The starting design was a 115-residue nanobody (VHH) modelled against a largely helical surface of odorant-binding protein 41 from Sciaridae. All structures and binding effects described here were obtained by computation and would still have to be tested in the laboratory.

Target sequence: MKYFILLLMVALVNLVHSEDGYVLKTRTDASETFRKCLSTLAVTRDVFKETEWSVDSDNPVVQATIKCVVKDFGLFDETIGFNRDRMVKQFGGEALRTRVEKCIDKYPIGVPTVDHSVQSVMNCLEEDNLKMYDNNTNVDV

Starting nanobody sequence: QLQLVESGGGLVQAGGSMRLSCAASYEIWFYDMGWHRQAPGKQRELVAKIEDKGIIYADSVKGRFTISRDNTKNTVYLQMNSLKVEDTAVYYCAAEFDLLPVTYWGQGTQVTVSS

Computed backbone of the complex, before any changes:
């Protein structure tokens, strides 16, 4: 009886999990998260205004901010790295998997630093014209 | 999410003045703040915007309207002087975050200018 129930539970686990419940992030989600990340990183108004905010930046403040955003979205974890399935979903779906994963594979996490490697992945996607969010129709409802 | 709430609208006689306010739920210094309006049967149009590089006004309101912001109160204002009947519209507060092209909109406040 006991081992039979255990075997059934193992079979059910194998059947269950193709879905992780990831919800696509919008441009609005990104704007809100960016603001939170600036606060969390104690980026002052003067620093924000004097900083060149581009995804190809070598500025440590920009790199730290990019990492904060992708962590908050659930796309990146410092222990595990990028969640490939979530990245694929967020950047355009299964048809683009090879292109998304190419960027992730090109830049090993922590080389030369975690912040720099995360920024390099995100810049790779930008250069390949893969966008983190849908097209930018941000009019009121 | 950032929420914007307009106030100060209502009925005013032509030639009169009115001040609109837009209260934001978060700090607004990150945003380009602006006012838009939509008259009945027309497209929404820019009225005024504060950007890092300066202030932009629609030609139809230059010299009559003044936009200002108070980041310590998370509030944006539109001072409207020498009002005309054609200024009648719903006025919307807008916040734009240039780094990610996204616009937040208020629900609008009605301004009606009577002759």

Residues were numbered sequentially along each chain, without an antibody numbering scheme. The nanobody engaged the target through CDR1, CDR3 and its N terminus. In CDR1, Y26 lay against target R35, W29 against target R45 and F48, and F30 against target R35, L38 and F48. In CDR3, F97 met target S31 and F34, L99 sat among the target aromatics F34, F48 and W53, L100 covered target A30 and S31, and V102 touched target R27, T28 and S31. Binder Y104 rested on target T28 and E32 and hydrogen-bonded to S31 and E32. Target E32 also touched binder Q1 and formed a backbone hydrogen bond with binder L2.

Each round applied its mutations to the best design so far, called the reference, and was judged against it. The starting design was the first reference.

## Round 1: L100E+Y104M

The L100E+Y104M variant was a far poorer predicted binder and could not be placed reliably on the target. Glutamate introduced a charge where leucine had covered target A30 and S31, while methionine lacked the ring and hydroxyl that Y104 had presented to target T28, S31 and E32. Either change could have been responsible.

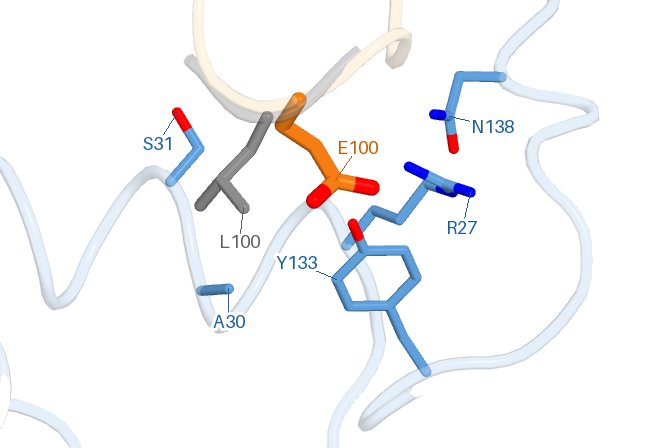
L100E, overlaid on the reference pose near target R27, A30 and S31, with the old side chain in gray, the new one in orange and target residues in blue. In every panel, a dashed line is a polar contact in that particular model; the discussion ignores those that don't recur across predictions.

## Round 2: Y104R

The predicted effect of Y104R was strongly negative. Arginine could in principle have paired with target E32, but the model found no dependable binding arrangement. A complementary charge apparently did not replace a tyrosine that both lay against the helix and hydrogen-bonded to target S31 and E32.

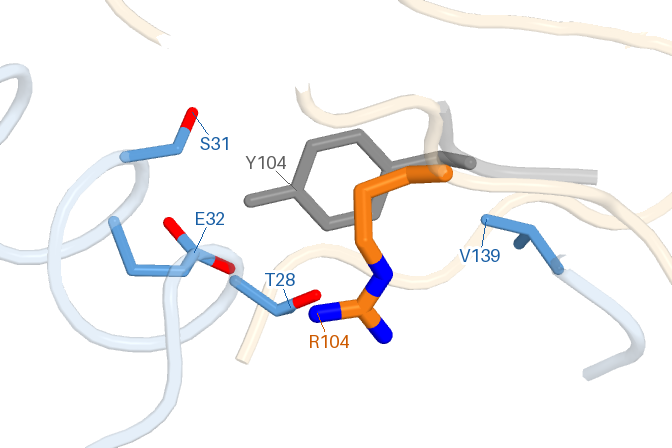
Y104R beside target T28, S31 and E32.

## Round 3: Y26R+W29Y

Y26R+W29Y was expected to hurt binding greatly, and the variant's position on the target became uncertain. Binder Y26 had leaned on target R35, so an arginine there may have brought like charges together. Tyrosine at position 29 also offered target R45 and F48 a smaller ring surface than tryptophan had. The two effects were not separated.

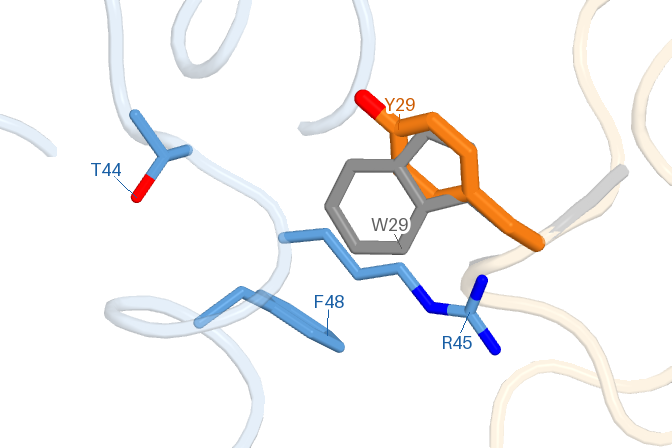
W29Y, superimposed on the reference pose, with target T44, R45 and F48.

## Round 4: Y104Q

Y104Q gave a poorer predicted binder, although the loss was less severe than with arginine. Glutamine can donate and accept hydrogen bonds, but no trustworthy complex emerged to show whether it reached target S31 or E32. The result suggested that polar groups alone could not do the work of the aromatic side chain.

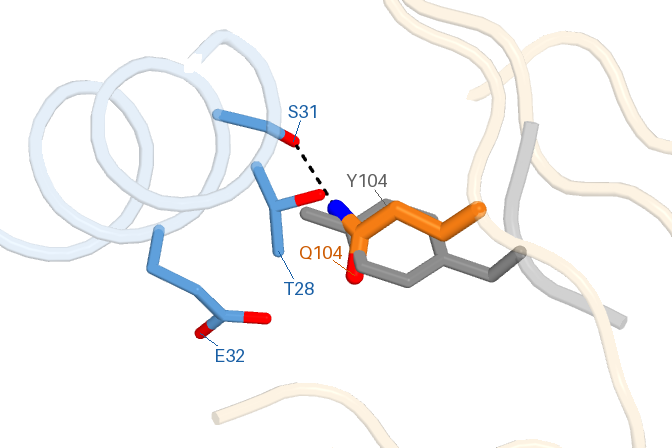
Y104Q with target T28, S31 and E32.

## Round 5: Y26R+L99F

For Y26R+L99F, the predicted effect was negative, and the new contacts could not be assigned with confidence. Phenylalanine kept position 99 hydrophobic, but its rigid ring may have fitted differently from leucine among target F34, F48 and W53. Because Y26R again risked repulsion from target R35, the round did not establish whether L99F itself was tolerated.

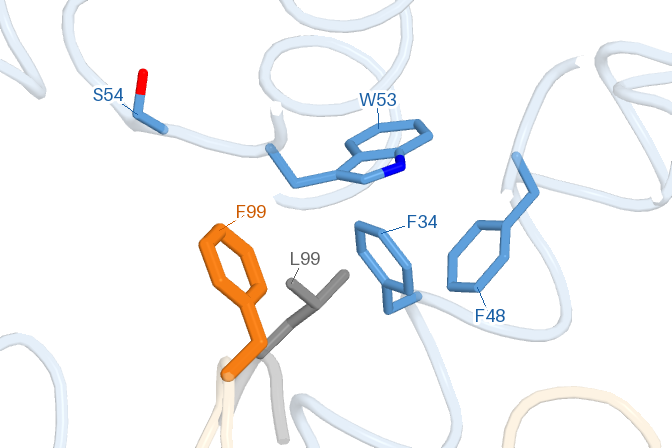
L99F, laid onto the reference pose among target F34, F48 and W53.

## Round 6: V102E

V102E was expected to hurt binding severely. Valine had fitted against target R27, T28 and S31, whereas the glutamate variant had no well-defined placement. Although R27 offered a possible charge partner, the cost of stripping water from a carboxylate in this space may have outweighed any attraction.

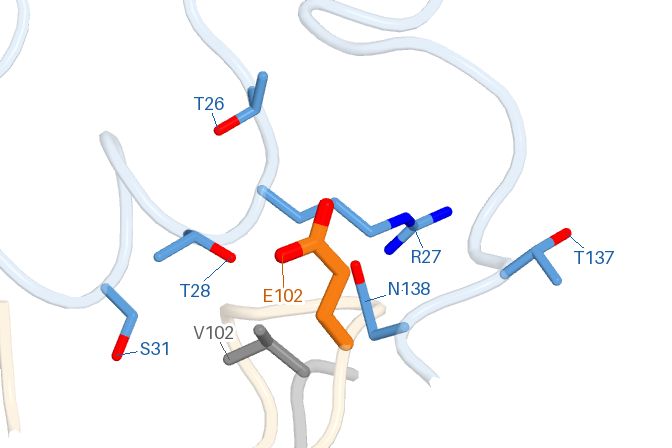
V102E, overlaid on the reference pose beside target R27, T28 and S31.

## Round 7: T103H+Y104S

Combining T103H with Y104S produced a much poorer predicted binder, with no reliable model of the complex. Binder T103 had made no persistent target contact, which made Y104S the likelier cause, though it was not tested alone. Serine retained a hydroxyl but was probably too short to reach target S31 and E32 as tyrosine had.

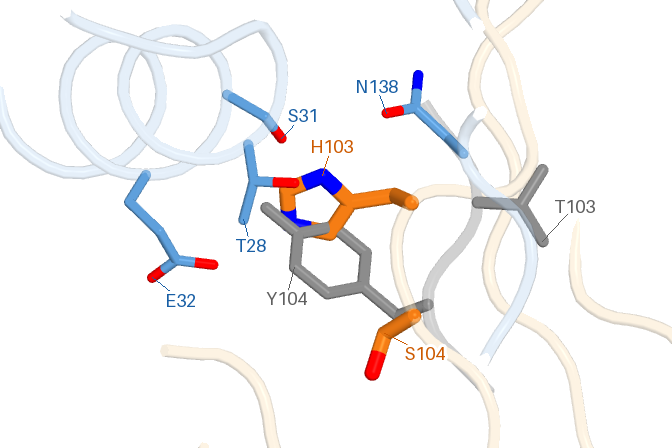
T103H+Y104S, superimposed on the reference pose, with target T28, S31 and E32.

## Round 8: V102N

V102N had a large negative predicted effect and left the binding geometry unresolved. Asparagine is uncharged and close to valine in size, so the loss in round 6 was probably not due to charge alone. The surface formed by target R27, T28 and S31 appeared to prefer a nonpolar partner here.

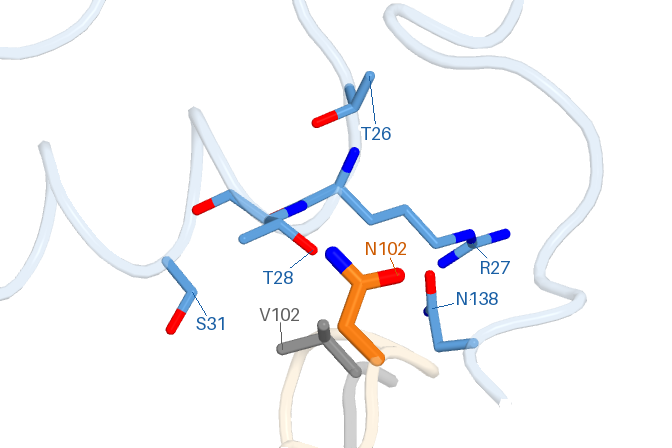
V102N, placed on the reference pose near target R27, T28 and S31.

## Round 9: Y26F+Y104G

Y26F+Y104G was a far poorer predicted binder for which no convincing complex was obtained. Y26F removed only a hydroxyl from the ring next to target R35. Y104G removed the whole side chain facing target T28, S31 and E32 and made the backbone more flexible. Earlier results at position 104 pointed to the glycine, without clearing Y26F.

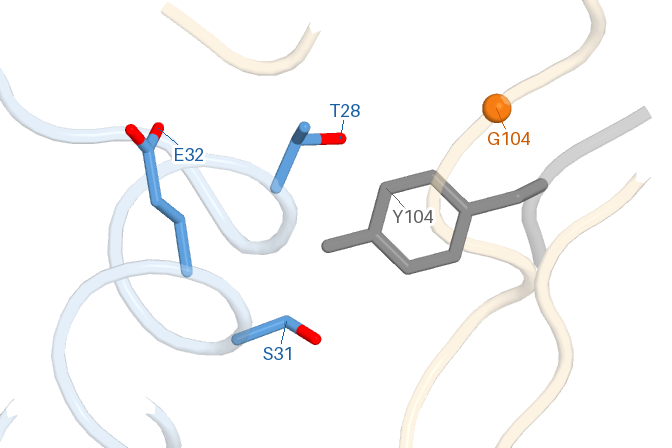
Y104G opposite target T28, S31 and E32.

## Round 10: W29Y+F30E

The predicted effect of W29Y+F30E was strongly negative, and the nanobody's orientation was left in doubt. Both original residues had touched target F48, and binder F30 had also met target R35 and L38. Shrinking one ring and replacing the other with a carboxylate plausibly disrupted this hydrophobic contact, despite the positive charge of R35.

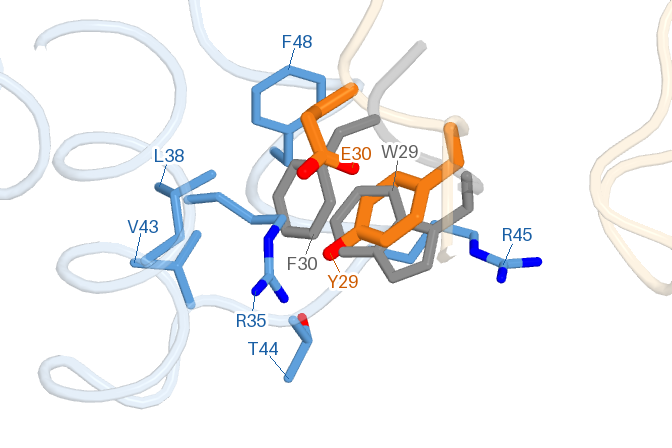
W29Y+F30E with target R35, L38, R45 and F48.

## Round 11: V102W

V102W was expected to hurt binding greatly and gave no dependable pose. Tryptophan is largely nonpolar but was probably too bulky for the space beside target R27, T28 and S31. Taken with the glutamate and asparagine variants, this suggested that position 102 needed to be both small and hydrophobic. The starting design was still the reference.

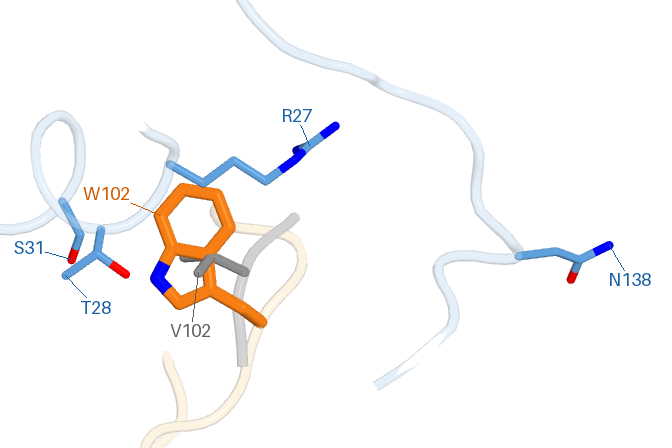
V102W next to target R27, T28 and S31.

## Round 12: F30L

F30L yielded a far better predicted binder and was carried forward as the new reference. Leucine touched target R35, L38 and F48, just as phenylalanine had, so the identity of its partners did not explain the gain. One interpretation was that a smaller, branched side chain fitted between them more comfortably while keeping the contact hydrophobic.

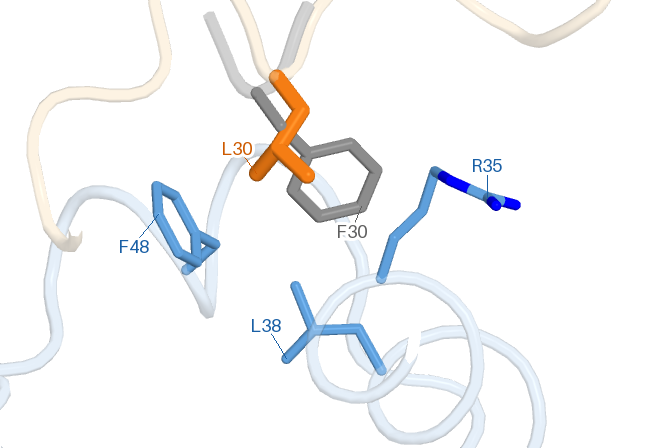
F30L among target R35, L38 and F48.

## Round 13: D52N+L99P

The predicted effect of D52N+L99P was roughly neutral, and the reference was kept. In that reference, D52 of CDR2 formed a salt bridge with target K49; asparagine kept the contact without the charge pairing. Proline at position 99 preserved leucine's contacts with target F34, F48 and W53. Elsewhere, binder V102 and Y104 gained close contact with target S31, while binder L30 lost contact with target L38. The mutations may each have been tolerated, or their effects may have cancelled.

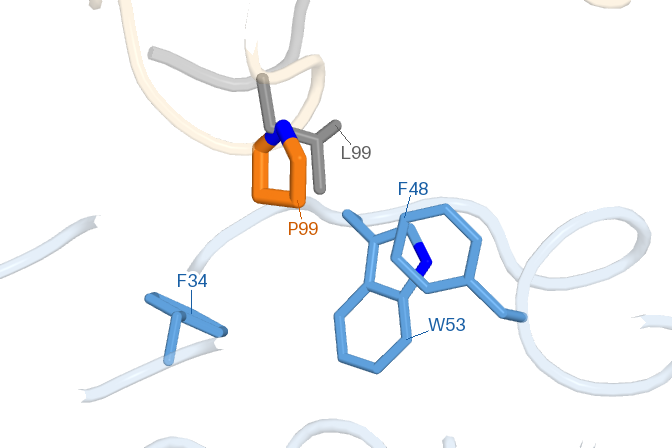
L99P with target F34, F48 and W53.

## Round 14: L100Y+Y104H

L100Y+Y104H was a much poorer predicted binder and could not be positioned with confidence. Tyrosine brought a larger, more polar group to the site by target A30 and S31. Histidine kept an aromatic ring at position 104, but its shorter reach may have broken the hydrogen bonds to target S31 and E32. Neither mutation was isolated.

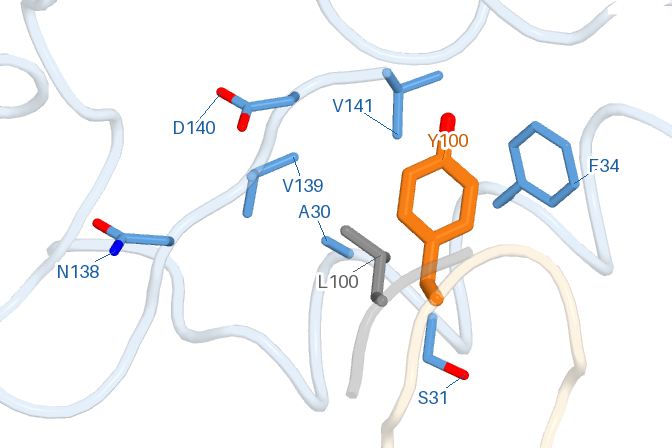
L100Y, overlaid on the reference pose near target A30, S31 and F34.

## Round 15: F97Y+L100F

F97Y+L100F was expected to hurt binding severely, although the complex remained well defined. Binder Y97 kept the contacts with target S31 and F34, and binder F100 added target F34 and Y133 to the existing A30 and S31. The only loss was between binder Q1 and target T28, so the contacts did not account for the outcome. Burial of the new hydroxyl at position 97 without a hydrogen-bond partner was one possible cause.

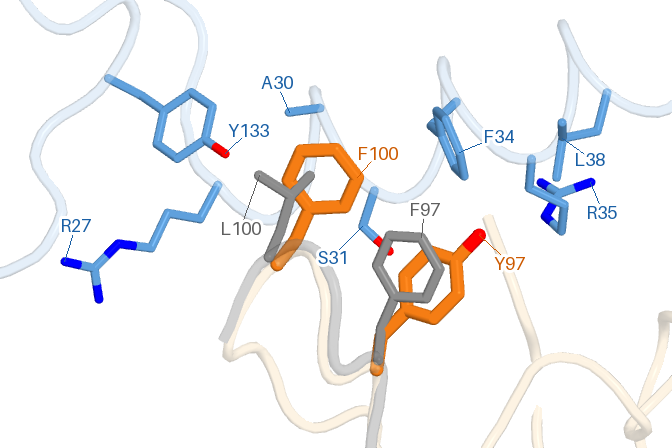
F97Y+L100F with target A30, S31, F34 and Y133.

## Round 16: D52N+P101K

D52N+P101K was expected to help binding, and both mutations joined F30L in the reference. Neither new side chain did much at the interface: N52 gave up the salt bridge and only grazed target K49, and K101 made marginal contact with target R27, on which proline had rested. Meanwhile, binder Y26 gained a hydrogen bond to target E32, V102 gained contact with target S31, and L99 lost contact with target F48.

The benefit therefore seemed indirect, perhaps because removing proline let CDR3 settle differently. D52N had also appeared in the neutral pair of round 13, but neither mutation was tested alone.

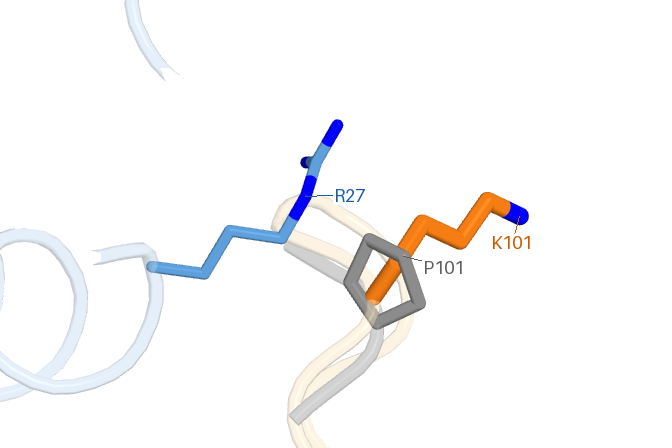
P101K beside target R27.

## Round 17: Y26R+L30F

Y26R+L30F had a strongly negative predicted effect. Binder Y26 had lain against target E32 and R35 and hydrogen-bonded to both; arginine formed a salt bridge with E32 but also sat close to the like-charged R35. Binder Q1 and Y104 lost their packing against target E32, while N52 gained contact with target K49.

Phenylalanine at position 30 again met target R35, L38 and F48. Since it reversed the favorable mutation of round 12, it probably contributed to the loss, and repulsion at position 26 may have added to it.

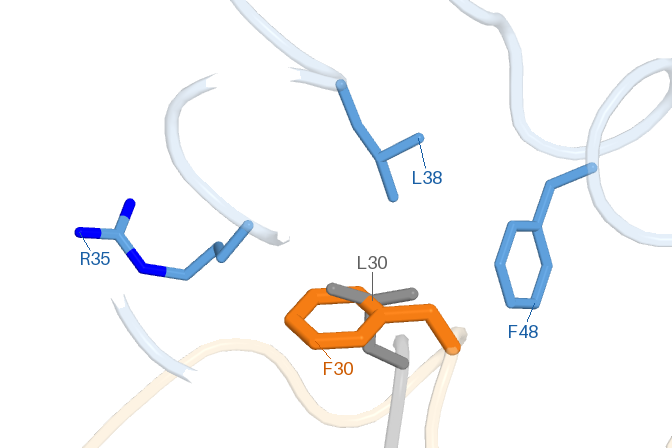
L30F among target R35, L38 and F48.

## Round 18: L100F+K101D

L100F+K101D gave a better predicted binder, which became the reference. Like the leucine it replaced, F100 lay against target A30, S31 and F34 and made a backbone hydrogen bond to target R27. D101, like lysine, only brushed R27, and binder V102 lost its contact with target S31.

The contacts thus offered no clear explanation. The larger ring may have covered the helix more fully, and an acidic residue may have suited the surroundings of target R27 better than a basic one. The result also shifted suspicion for round 15 toward F97Y, although the sequence backgrounds differed.

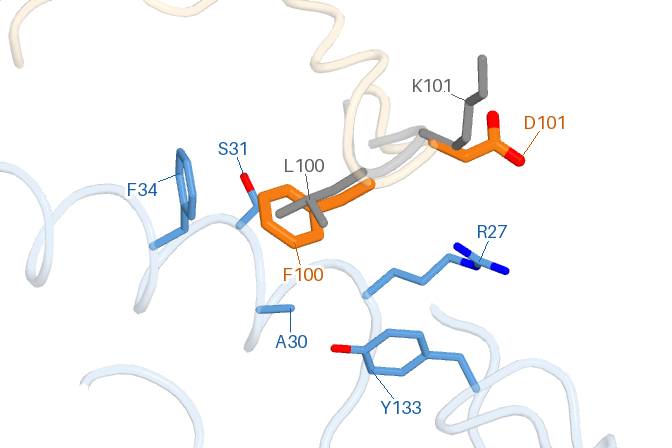
L100F+K101D with target R27, A30, S31 and F34.

## The resulting design

The best design of the series was the round 18 variant, which carried F30L+D52N+L100F+P101D relative to the start. It was a far better predicted binder than the starting nanobody, and its interface was modelled with confidence.

Final nanobody sequence: QLQLVESGGGLVQAGGSMRLSCAASYEIWLYDMGWHRQAPGKQRELVAKIENKGIIYADSVKGRFTISRDNTKNTVYLQMNSLKVEDTAVYYCAAEFDLFDVTYWGQGTQVTVSS

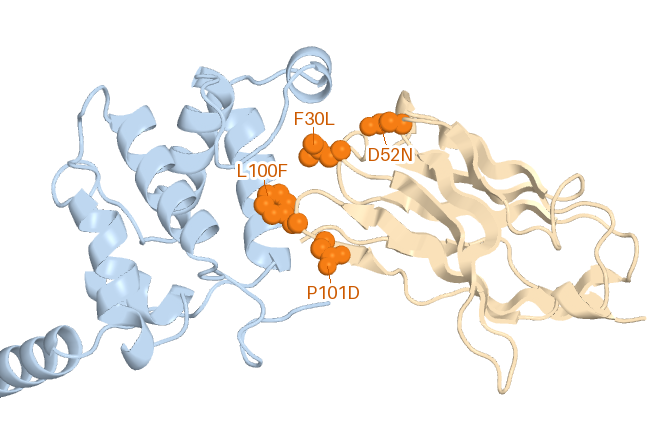
The whole final complex, with the target in pale blue, the binder in pale orange and the side chains that differ from the start as orange spheres.

## What the predictions favored

The predictions favored hydrophobic coverage of target F34, L38, F48 and W53, together with hydrogen bonds to target R27, S31 and E32. In CDR1, the clearest preference was for leucine over phenylalanine at position 30, against target R35, L38 and F48. Binder W29 covered target R45 and F48, and Y26 lay on target R35 while hydrogen-bonding to E32, which the binder's N terminus also engaged.

In CDR3, the models favored tyrosine at position 104 for target T28, S31 and E32, and a small nonpolar valine at 102 beside target R27. Binder F97, L99 and F100 supplied the hydrophobic surface around target F34, with proline at 99 tolerated in one pairing. Binder N52 and D101 were peripheral and, like F100, were supported only by paired mutations. A salt bridge to target K49 appeared dispensable.

The predictions argued against replacing binder Y104 or putting a polar or bulky residue at 102. On the weaker evidence of paired mutations, they also disfavored arginine at 26, tyrosine at 29 or 97, and glutamate at 30 or 100. Across the core of this interface, a well-fitting uncharged side chain was favored over a charged one, even where the target offered an opposite charge nearby.